The starting design is an antibody Fv modelled against a histidine kinase from Verrucomicrobiota, or possibly one domain of it. All structures and binding effects here, however plausible, are computed rather than measured.

Target: MKVSVSQLLAEKKPQIFSIHAQASVMEAVKEMNERRIGSLLIIDDGKLVGIFTERDVLCRVVVLGISAESTTVGEVMSKNIDTFHPDVTIDSAMAHMTETRHRHVPVVEGDEILGLVSIGDITRYLSRNAENEARNLLNYFTGTYHDS

Starting design: VH: DVQLQESGPSLVKPSQTLSLTCSVTGDSITNDYWSWIRKFPGNRLEYMGFVSIDGITIYNPSLKSRISITRDTSKNQYYLDLNSVTTEDTATYYCANFLLEYWGQGTLVTVSA VL: DIVLTQSPATLSVTPGNSVSLSCRASQSVGDLLHWYQQKSHESPRLLIKYANELESGIPSRFSGSGSGTDFTLSINSVETEDFGMYFCQQPNVRRNTFGGGTKLEIK

Predicted complex (target, then binder):
Amino acid sequence: MKVSVSQLLAEKKPQIFSIHAQASVMEAVKEMNERRIGSLLIIDDGKLVGIFTERDVLCRVVVLGISAESTTVGEVMSKNIDTFHPDVTIDSAMAHMTETRHRHVPVVEGDEILGLVSIGDITRYLSRNAENEARNLLNYFTGTYHDS
Amino acid sequence: DVQLQESGPSLVKPSQTLSLTCSVTGDSITNDYWSWIRKFPGNRLEYMGFVSIDGITIYNPSLKSRISITRDTSKNQYYLDLNSVTTEDTATYYCANFLLEYWGQGTLVTVSA
Amino acid sequence: DIVLTQSPATLSVTPGNSVSLSCRASQSVGDLLHWYQQKSHESPRLLIKYANELESGIPSRFSGSGSGTDFTLSINSVETEDFGMYFCQQPNVRRNTFGGGTKLEIK
Repeated sequence: MKVSVSQLLAEKKPQIFSIHAQASVMEAVKEMNERRIGSLLIIDDGKLVGIFTERDVLCRVVVLGISAESTTVGEVMSKNIDTFHPDVTIDSAMAHMTETRHRHVPVVEGDEILGLVSIGDITRYLSRNAENEARNLLNYFTGTYHDS
Repeated sequence: DVQLQESGPSLVKPSQTLSLTCSVTGDSITNDYWSWIRKFPGNRLEYMGFVSIDGITIYNPSLKSRISITRDTSKNQYYLDLNSVTTEDTATYYCANFLLEYWGQGTLVTVSA
Repeated sequence: DIVLTQSPATLSVTPGNSVSLSCRASQSVGDLLHWYQQKSHESPRLLIKYANELESGIPSRFSGSGSGTDFTLSINSVETEDFGMYFCQQPNVRRNTFGGGTKLEIK
């Protein structure tokens, strides 16, 4: 049984946290703090053009002494981004994210951004599925199981 | 308590654009994602798409070239535009939140010459 | 696309009796299947989430079971307010689909 990342995204509101490439680094940092997230998708003209992370802030802004107020995220963002096609199974997604150590991966089809998959999302689904299987077994042994 | 109300014309001519408004009360539309669903004669339901908190839209692929979902946070409203309608677009149109927990009452739109 | 096939199309029942409604998916949806009720002249109402989780405010005579491709909505001791349409739904961000519905009517 294989659930896809596009099915998983619809389990809850697909969280697509984005900011325009011309936004300042300070605006992006405030957004990440407010939402308590470590990365933002960078959208330019409706298209995913990069990702901006806490590591980018540390390595490309703070360490270099660059002004967060006057520097845009487009100037410092990561442009080599990892994505999943919506039909990728959560098993394959988890294996890939574990191997690459990516905790969040965008789900994209063509130019369309469908959401962001996290290890936490996959883990929560797998935990709920395991609980439901245990409940089904309990109902079977207690005689509440339906035969049809 | 969140309440949704559809409004717009009940009759639209073929080739025109069907435009509907969903008014949301009891919560800010910035606190959820918002969907459009329609029910055809014969009781078939079709999910049309949604708009996210950040204004990103995801549409049913069968409608992608014709549909637009937009919002106006200052009015606490979101909208459906469906272009180039035919009689096959005759349906009851519902607005709803993303998880389809809260639905409007529905508005019947008839497409006929 | 994932096709949801509901059966029977119409189910006649005497109040007080119990019924089961079927929903079968053309491919696995895991536990990602929801059930809705729609009475005449009303909007749909969420009954069951994730195959078996009863929505708040829904009477305990409703229950759901199944996973993968085969799902069942059960109503123990049907009451007169239960008559109407029942739909299953699989959430999918790209293509969300509903079953064709089962009409529950008085026998």

Numbering is sequential along each chain, not by an antibody scheme. Binder residues are labelled heavy or light, and unlabelled residues are the target's.

The Fv straddles a short helix, S6 to E11, and the loop that follows. Light CDR3 lies along the helix, while heavy Y33, heavy F50 and heavy F98 gather around P14. Salt bridges flank this patch, including those from light R94 to D87 and E109. This design is the first reference, and any variant that improves on the reference replaces it.

## Variant 1: heavy F98Y + light D31N + light N52D

Heavy F98 rests against A10 and K12 to P14. Light D31 pairs with R128 and hydrogen-bonds to N132, while light N52 grazes N132 and R135. Should the binder carry these substitutions, its predicted affinity falls. No reliable pose emerges, so the cause cannot be located.

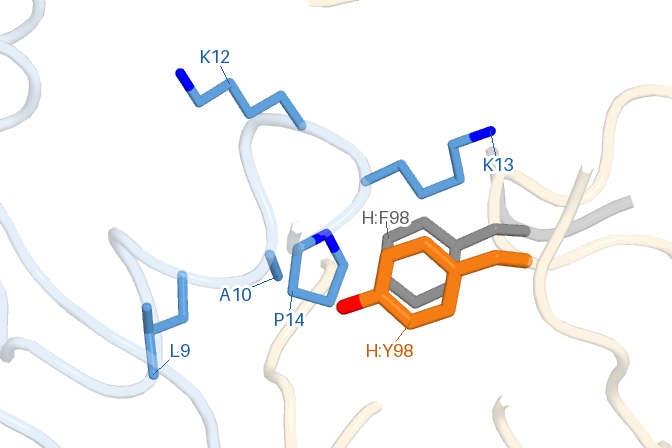
Heavy F98Y near A10, K13 and P14, with the old side chain gray, the new one orange and target residues blue. In every panel, a dashed line is a polar contact in that particular model; some don't hold up in repeat predictions, and the text doesn't count them.

## Variant 2: heavy F98Y + light N52D

The same changes at the P14 loop and near R135 recur, with light D31 left alone. The prediction places this pair below the reference. Its contacts are uncertain, but the loss evidently does not require light D31N.

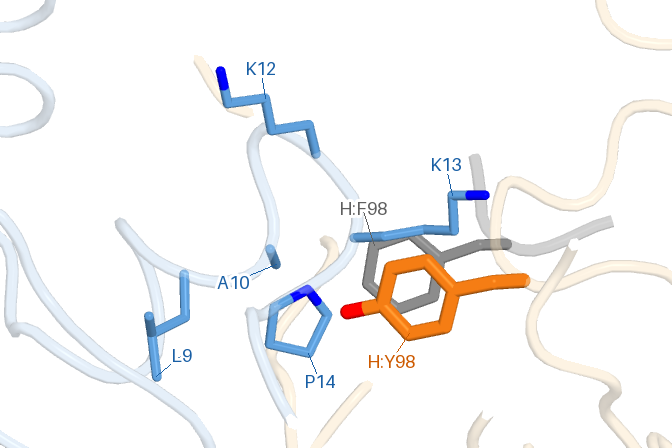
Heavy F98Y among L9, A10, K12, K13 and P14.

## Variant 3: heavy Y33D + light D31G

Heavy Y33 lies against K13 and P14 and hydrogen-bonds to the P14 backbone; light D31 holds R128 and N132. In this variant, the modelled interaction weakens, and there is no dependable pose. Losing either the ring or the salt bridge could be responsible.

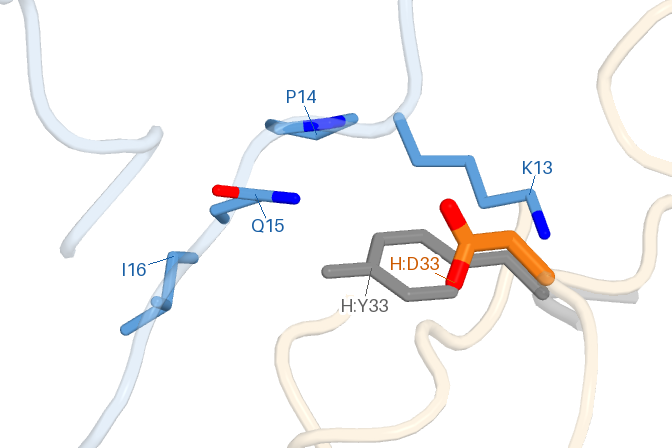
Heavy Y33D laid onto the reference pose, beside K13 to I16.

## Variant 4: heavy F98Y

Alone, this substitution adds just a hydroxyl to the ring touching A10 and K12 to P14. The likely effect is weaker predicted binding. The complex cannot be placed confidently, but the starting arrangement may lack room or a hydrogen-bond partner for that hydroxyl.

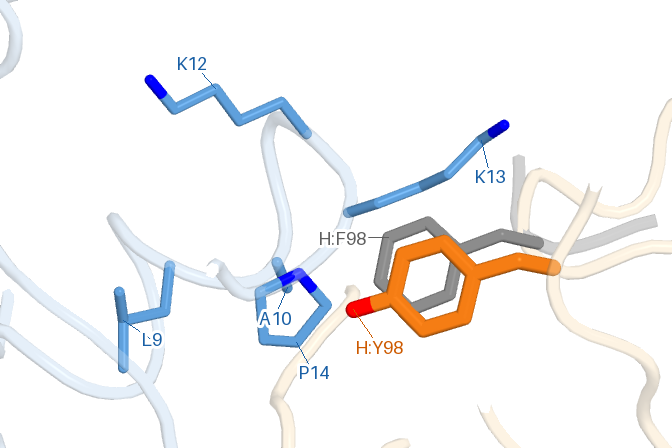
Heavy F98Y beside A10 and the K12 to P14 loop.

## Variant 5: heavy L99G + light G30S

Heavy L99 only brushes A10 and E11, as light G30 does M1, V3 and Y125. With both substitutions in place, the binder is expected to underperform the reference. No clear pose explains why. Adding or removing glycine alters backbone freedom, so loop shape may be involved.

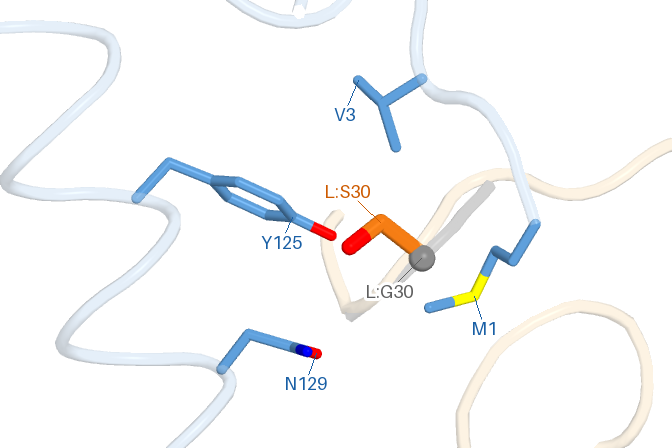
Light G30S laid onto the reference pose, near M1, V3 and Y125.

## Variant 6: heavy I58F

Heavy I58, in CDR2, makes a hydrophobic contact with L114. Should the binder carry phenylalanine here, its computed affinity drops. The new geometry is uncertain, though a rigid ring may be too bulky for this spot.

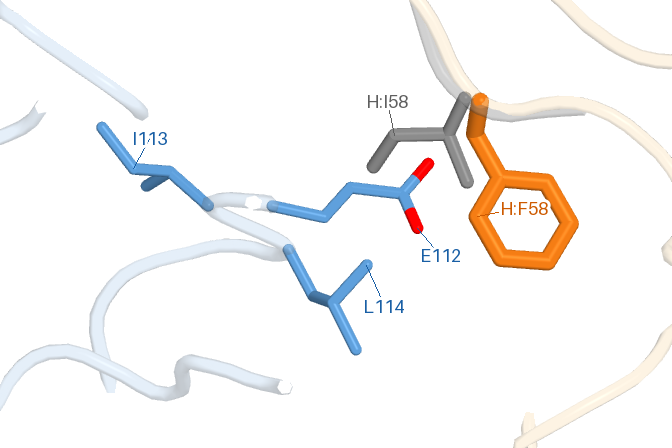
Heavy I58F laid onto the reference pose, near E112, I113 and L114.

## Variant 7: light V93Y

Light V93 nestles against S6, L9 and L114, and its backbone hydrogen-bonds to that of S6. The calculation puts the tyrosine variant below the reference, without a trustworthy pose. A much larger side chain could plausibly push the paired backbones apart.

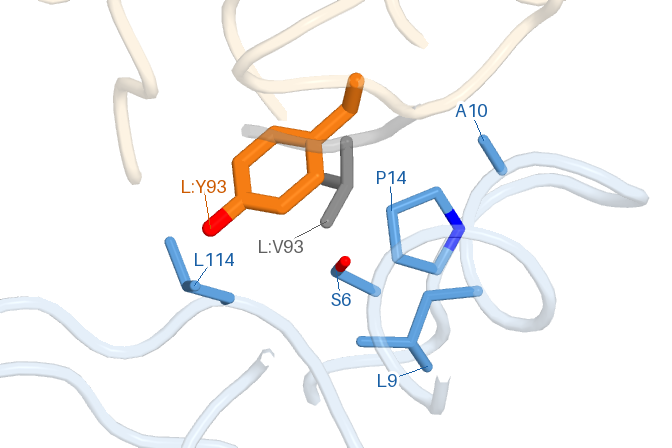
Light V93Y laid onto the reference pose, among S6, L9 and L114.

## Variant 8: heavy D54N + heavy T57R + light D31N

Heavy D54 pairs with R35 but sits near the like-charged E31. Heavy T57 has no lasting contact, and light D31 engages R128 and N132. In this variant, the predicted interaction strengthens, and it becomes the reference.

Heavy N54 hydrogen-bonds to S18, heavy R57 grazes D45, and light N31 lies against Y125 and N132. Along that helix, light N52 gains a hydrogen bond to R135, light S67 one to E133, and light E53 takes over the R128 salt bridge. Meanwhile, heavy D32 loses its K13 salt bridge, and heavy Y33 its K13 packing and P14 hydrogen bond. The Fv seems to resettle as its charge changes, but no single substitution can take the credit.

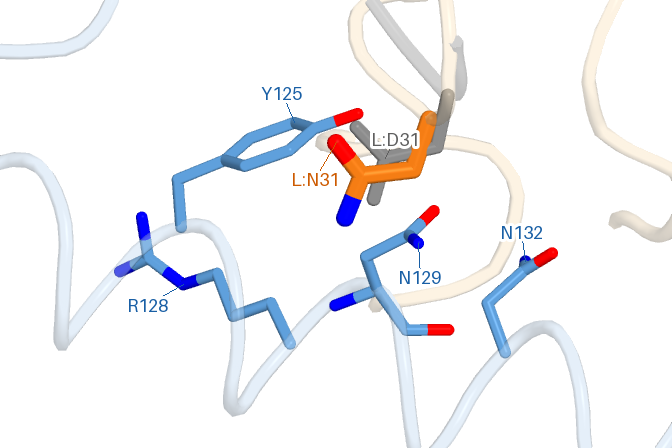
Light D31N beside Y125, R128, N129 and N132.

## Variant 9: light S28R + light L32S

Light S28 skims Q7, while light L32 sits against Q7, E11 and Y125. The expected effect is much weaker binding. With no reliable pose, one suspects the loss of a leucine spanning two target helices, although the arginine may contribute.

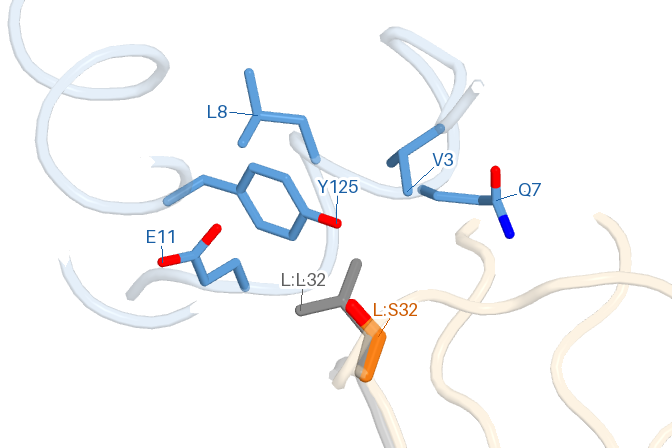
Light L32S laid onto the reference pose, near Q7, E11 and Y125.

## Variant 10: heavy F98Y + heavy L99M + light E53P

In the current reference, heavy F98 touches A10 and P14, heavy L99 touches K12 and K13, and light E53 pairs with R128. With these substitutions in place, the binder is predicted to roughly match the reference, so they are not kept.

Heavy Y98 retains the ring's contacts and adds K13, and heavy M99 lies along E11 and K12. Light P53 gives up the salt bridge, and light N52 its bond to R135. Gains may offset losses, or the resettled interface may accept tyrosine more readily than the original does.

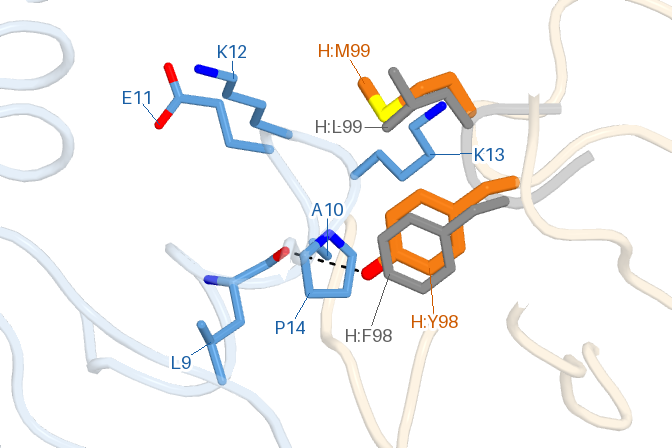
Heavy F98Y + heavy L99M against L9 to P14.

## Variant 11: heavy N31W + heavy G55N + light N92L

Heavy N31 makes a backbone hydrogen bond to K13, heavy G55 brushes D45 and G46, and light N92 meets S6 and Q7. Should the binder carry all three substitutions, its predicted affinity falls sharply. No convincing pose results. Crowding in the heavy loops and a nonpolar group beside polar S6 are both possible causes.

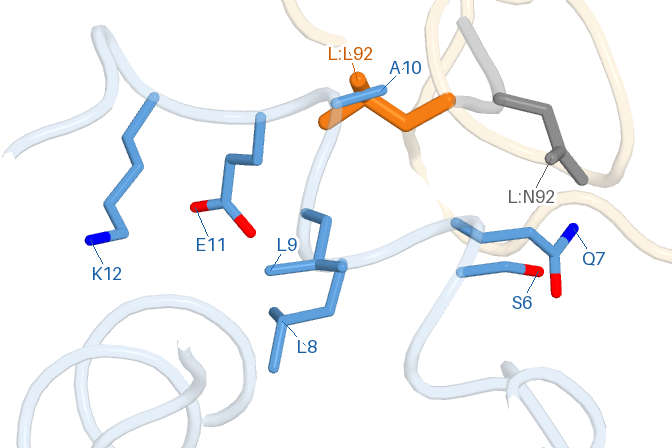
Light N92L laid onto the reference pose, beside S6 to K12.

## Variant 12: heavy Y33S + heavy N54D + light N31D

Heavy Y33 now rests on P14, heavy N54 bonds to S18, and light N31 touches Y125 and N132. The prediction places this variant about level with the reference, which stays.

Heavy S33 still reaches P14, and heavy D54 meets I16. Light D31 recovers its bonds to R128 and N132, while light E53 and light N52 lose theirs to R128 and R135. The two asparagines from variant 8 thus look dispensable here, though heavy Y33S clouds the comparison.

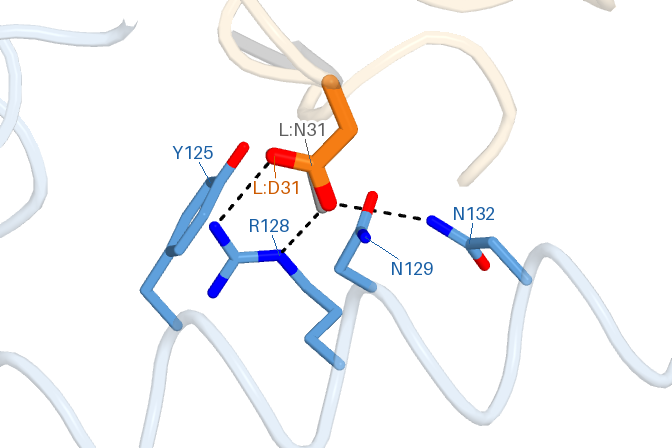
Light N31D near Y125, R128 and N132.

## Variant 13: light N92H

Light N92 sits against S6 and Q7, at the start of the short helix. With histidine, the modelled interaction is essentially preserved, and the reference stands. Light H92 keeps the S6 contact but not Q7, while heavy N54 picks up I16. A larger polar side chain seems tolerated.

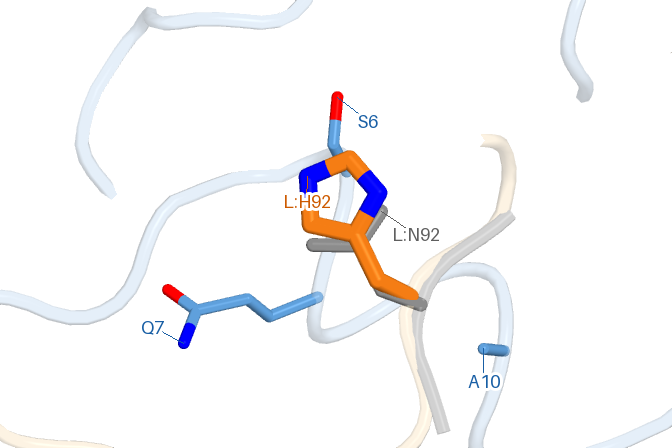
Light N92H beside S6, Q7 and A10.

## Variant 14: light N92D

This substitution turns the amide facing S6 and Q7 into a similarly sized carboxylate. The expected effect is stronger binding, and the variant becomes the reference.

Light D92 keeps both contacts and hydrogen-bonds to S6. Light S28 gains a backbone hydrogen bond to Q7, though light V93 leaves L114. A helix's first turn has unpaired backbone NH groups and a partial positive charge, which may explain why aspartate does better than asparagine or histidine.

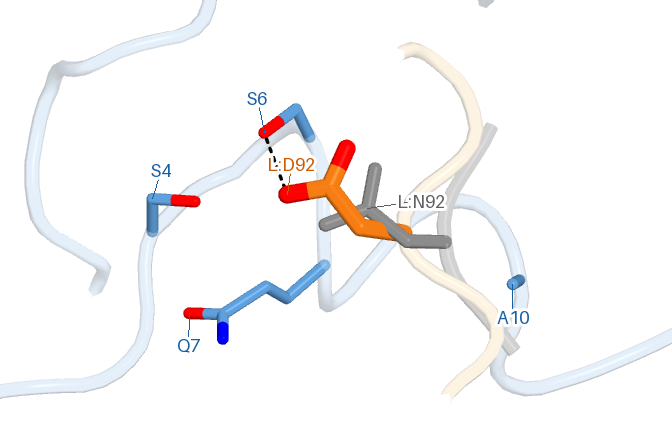
Light N92D beside S4, S6, Q7 and A10.

## Variant 15: heavy I53E + heavy I58V

Heavy I53 makes no consistent contact, and heavy I58 leans on L114. With this pair in place, the binder is predicted to outbind the reference, and both substitutions carry forward.

Heavy E53 merely grazes I16, and heavy V58 still touches L114. Elsewhere, heavy I56 gains I43 and light S65 gains Y145. Valine may let CDR2 settle more snugly, consistent with phenylalanine's poor showing, but neither substitution is isolated.

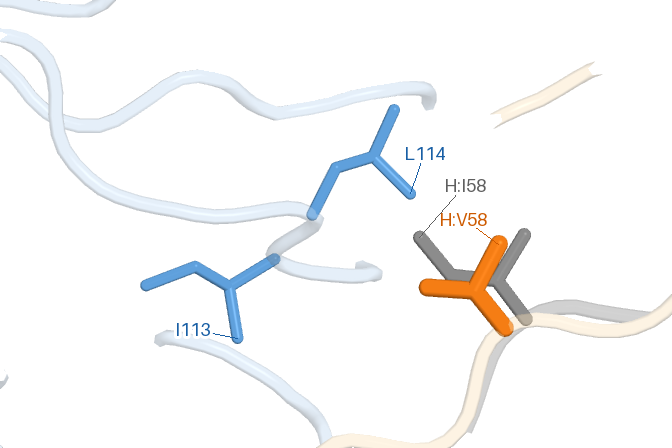
Heavy I58V beside I113 and L114.

## Variant 16: heavy N54W + light G30Y + light N52D

Heavy N54 hydrogen-bonds to S18, light G30 skims V3 and Y125, and light N52 now bonds to N132. Should the binder carry these substitutions, its computed affinity drops steeply.

Yet heavy W54 spreads across I16, S18 to H20 and I43, with a backbone bond to G46. Light Y30 reaches K2, V3 and Q7, and light D52 pairs with R135. The recently gained contacts of heavy I56, light S28 and light S65 disappear, but the contacts do not explain so large a fall. More touching need not mean a better fit.

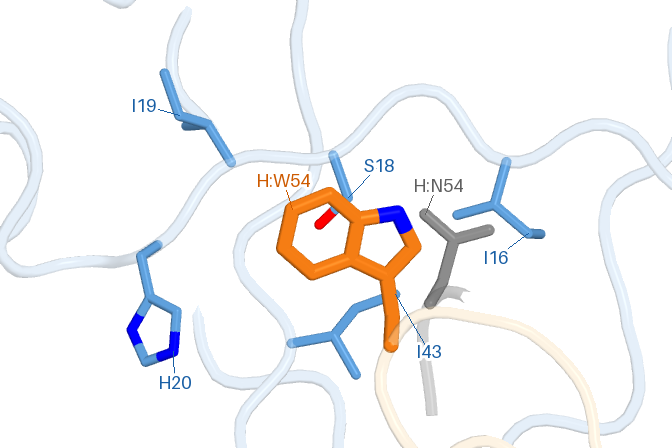
Heavy N54W among I16, S18, I19, H20 and I43.

## Variant 17: heavy L99A + light G30S

Heavy L99 lies against K12, and light G30 sits at the edge of V3 and Y125. The prediction places this pair far below the reference.

Heavy A99 loses steady contact, while light S30 hydrogen-bonds to Y125. Hydrogen bonds from heavy N31 to K13, light S28 to Q7 and light Y50 to E11 vanish, suggesting a wider shift. Variant 5 also couples a shortened heavy L99 with light G30S, so their effects remain entangled.

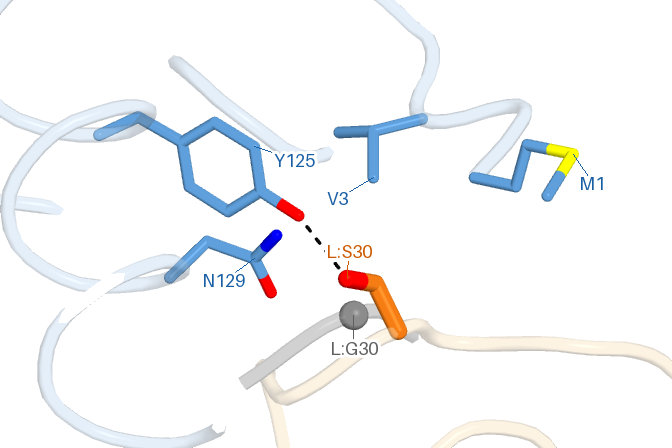
Light G30S near M1, V3, Y125 and N129.

## What this target wants

The best design is variant 15, carrying heavy I53E + heavy D54N + heavy T57R + heavy I58V + light D31N + light N92D. It is predicted to bind far better than the start, with moderate confidence in its interface.

Final design: VH: DVQLQESGPSLVKPSQTLSLTCSVTGDSITNDYWSWIRKFPGNRLEYMGFVSENGIRVYNPSLKSRISITRDTSKNQYYLDLNSVTTEDTATYYCANFLLEYWGQGTLVTVSA VL: DIVLTQSPATLSVTPGNSVSLSCRASQSVGNLLHWYQQKSHESPRLLIKYANELESGIPSRFSGSGSGTDFTLSINSVETEDFGMYFCQQPDVRRNTFGGGTKLEIK

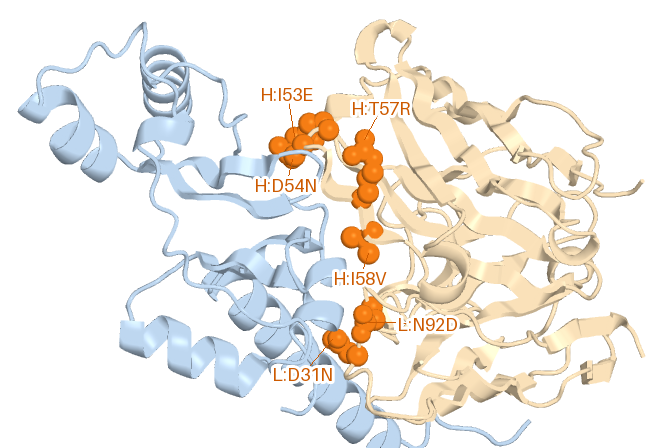
The whole final complex, with the target pale blue, the binder pale orange and side chains that differ from the start as orange spheres.

The predictions favor a close fit along the S6 to E11 helix. The clearest preference is aspartate at light 92, bonded to S6, beside a compact valine at light 93. Light L32 and light Y50 bridge to the helix bearing Y125 and R128, where an acid at light 53 or light 31 can meet the arginine. Light R94 keeps its salt bridges to D87 and E109, though it is never varied.

On the heavy side, they favor hydrophobic packing by heavy F98 and heavy L99 at the K12 to P14 loop, and a modest aliphatic residue at heavy 58 against L114. A small polar residue suits heavy 54.

They disfavor aromatic bulk at heavy 58 and light 93, and tyrosine at heavy 98 in the starting context. Shrinking light L32 or heavy L99, replacing light G30, and placing tryptophan at heavy 54 or leucine at light 92 also look best avoided, although that evidence comes only from combined substitutions.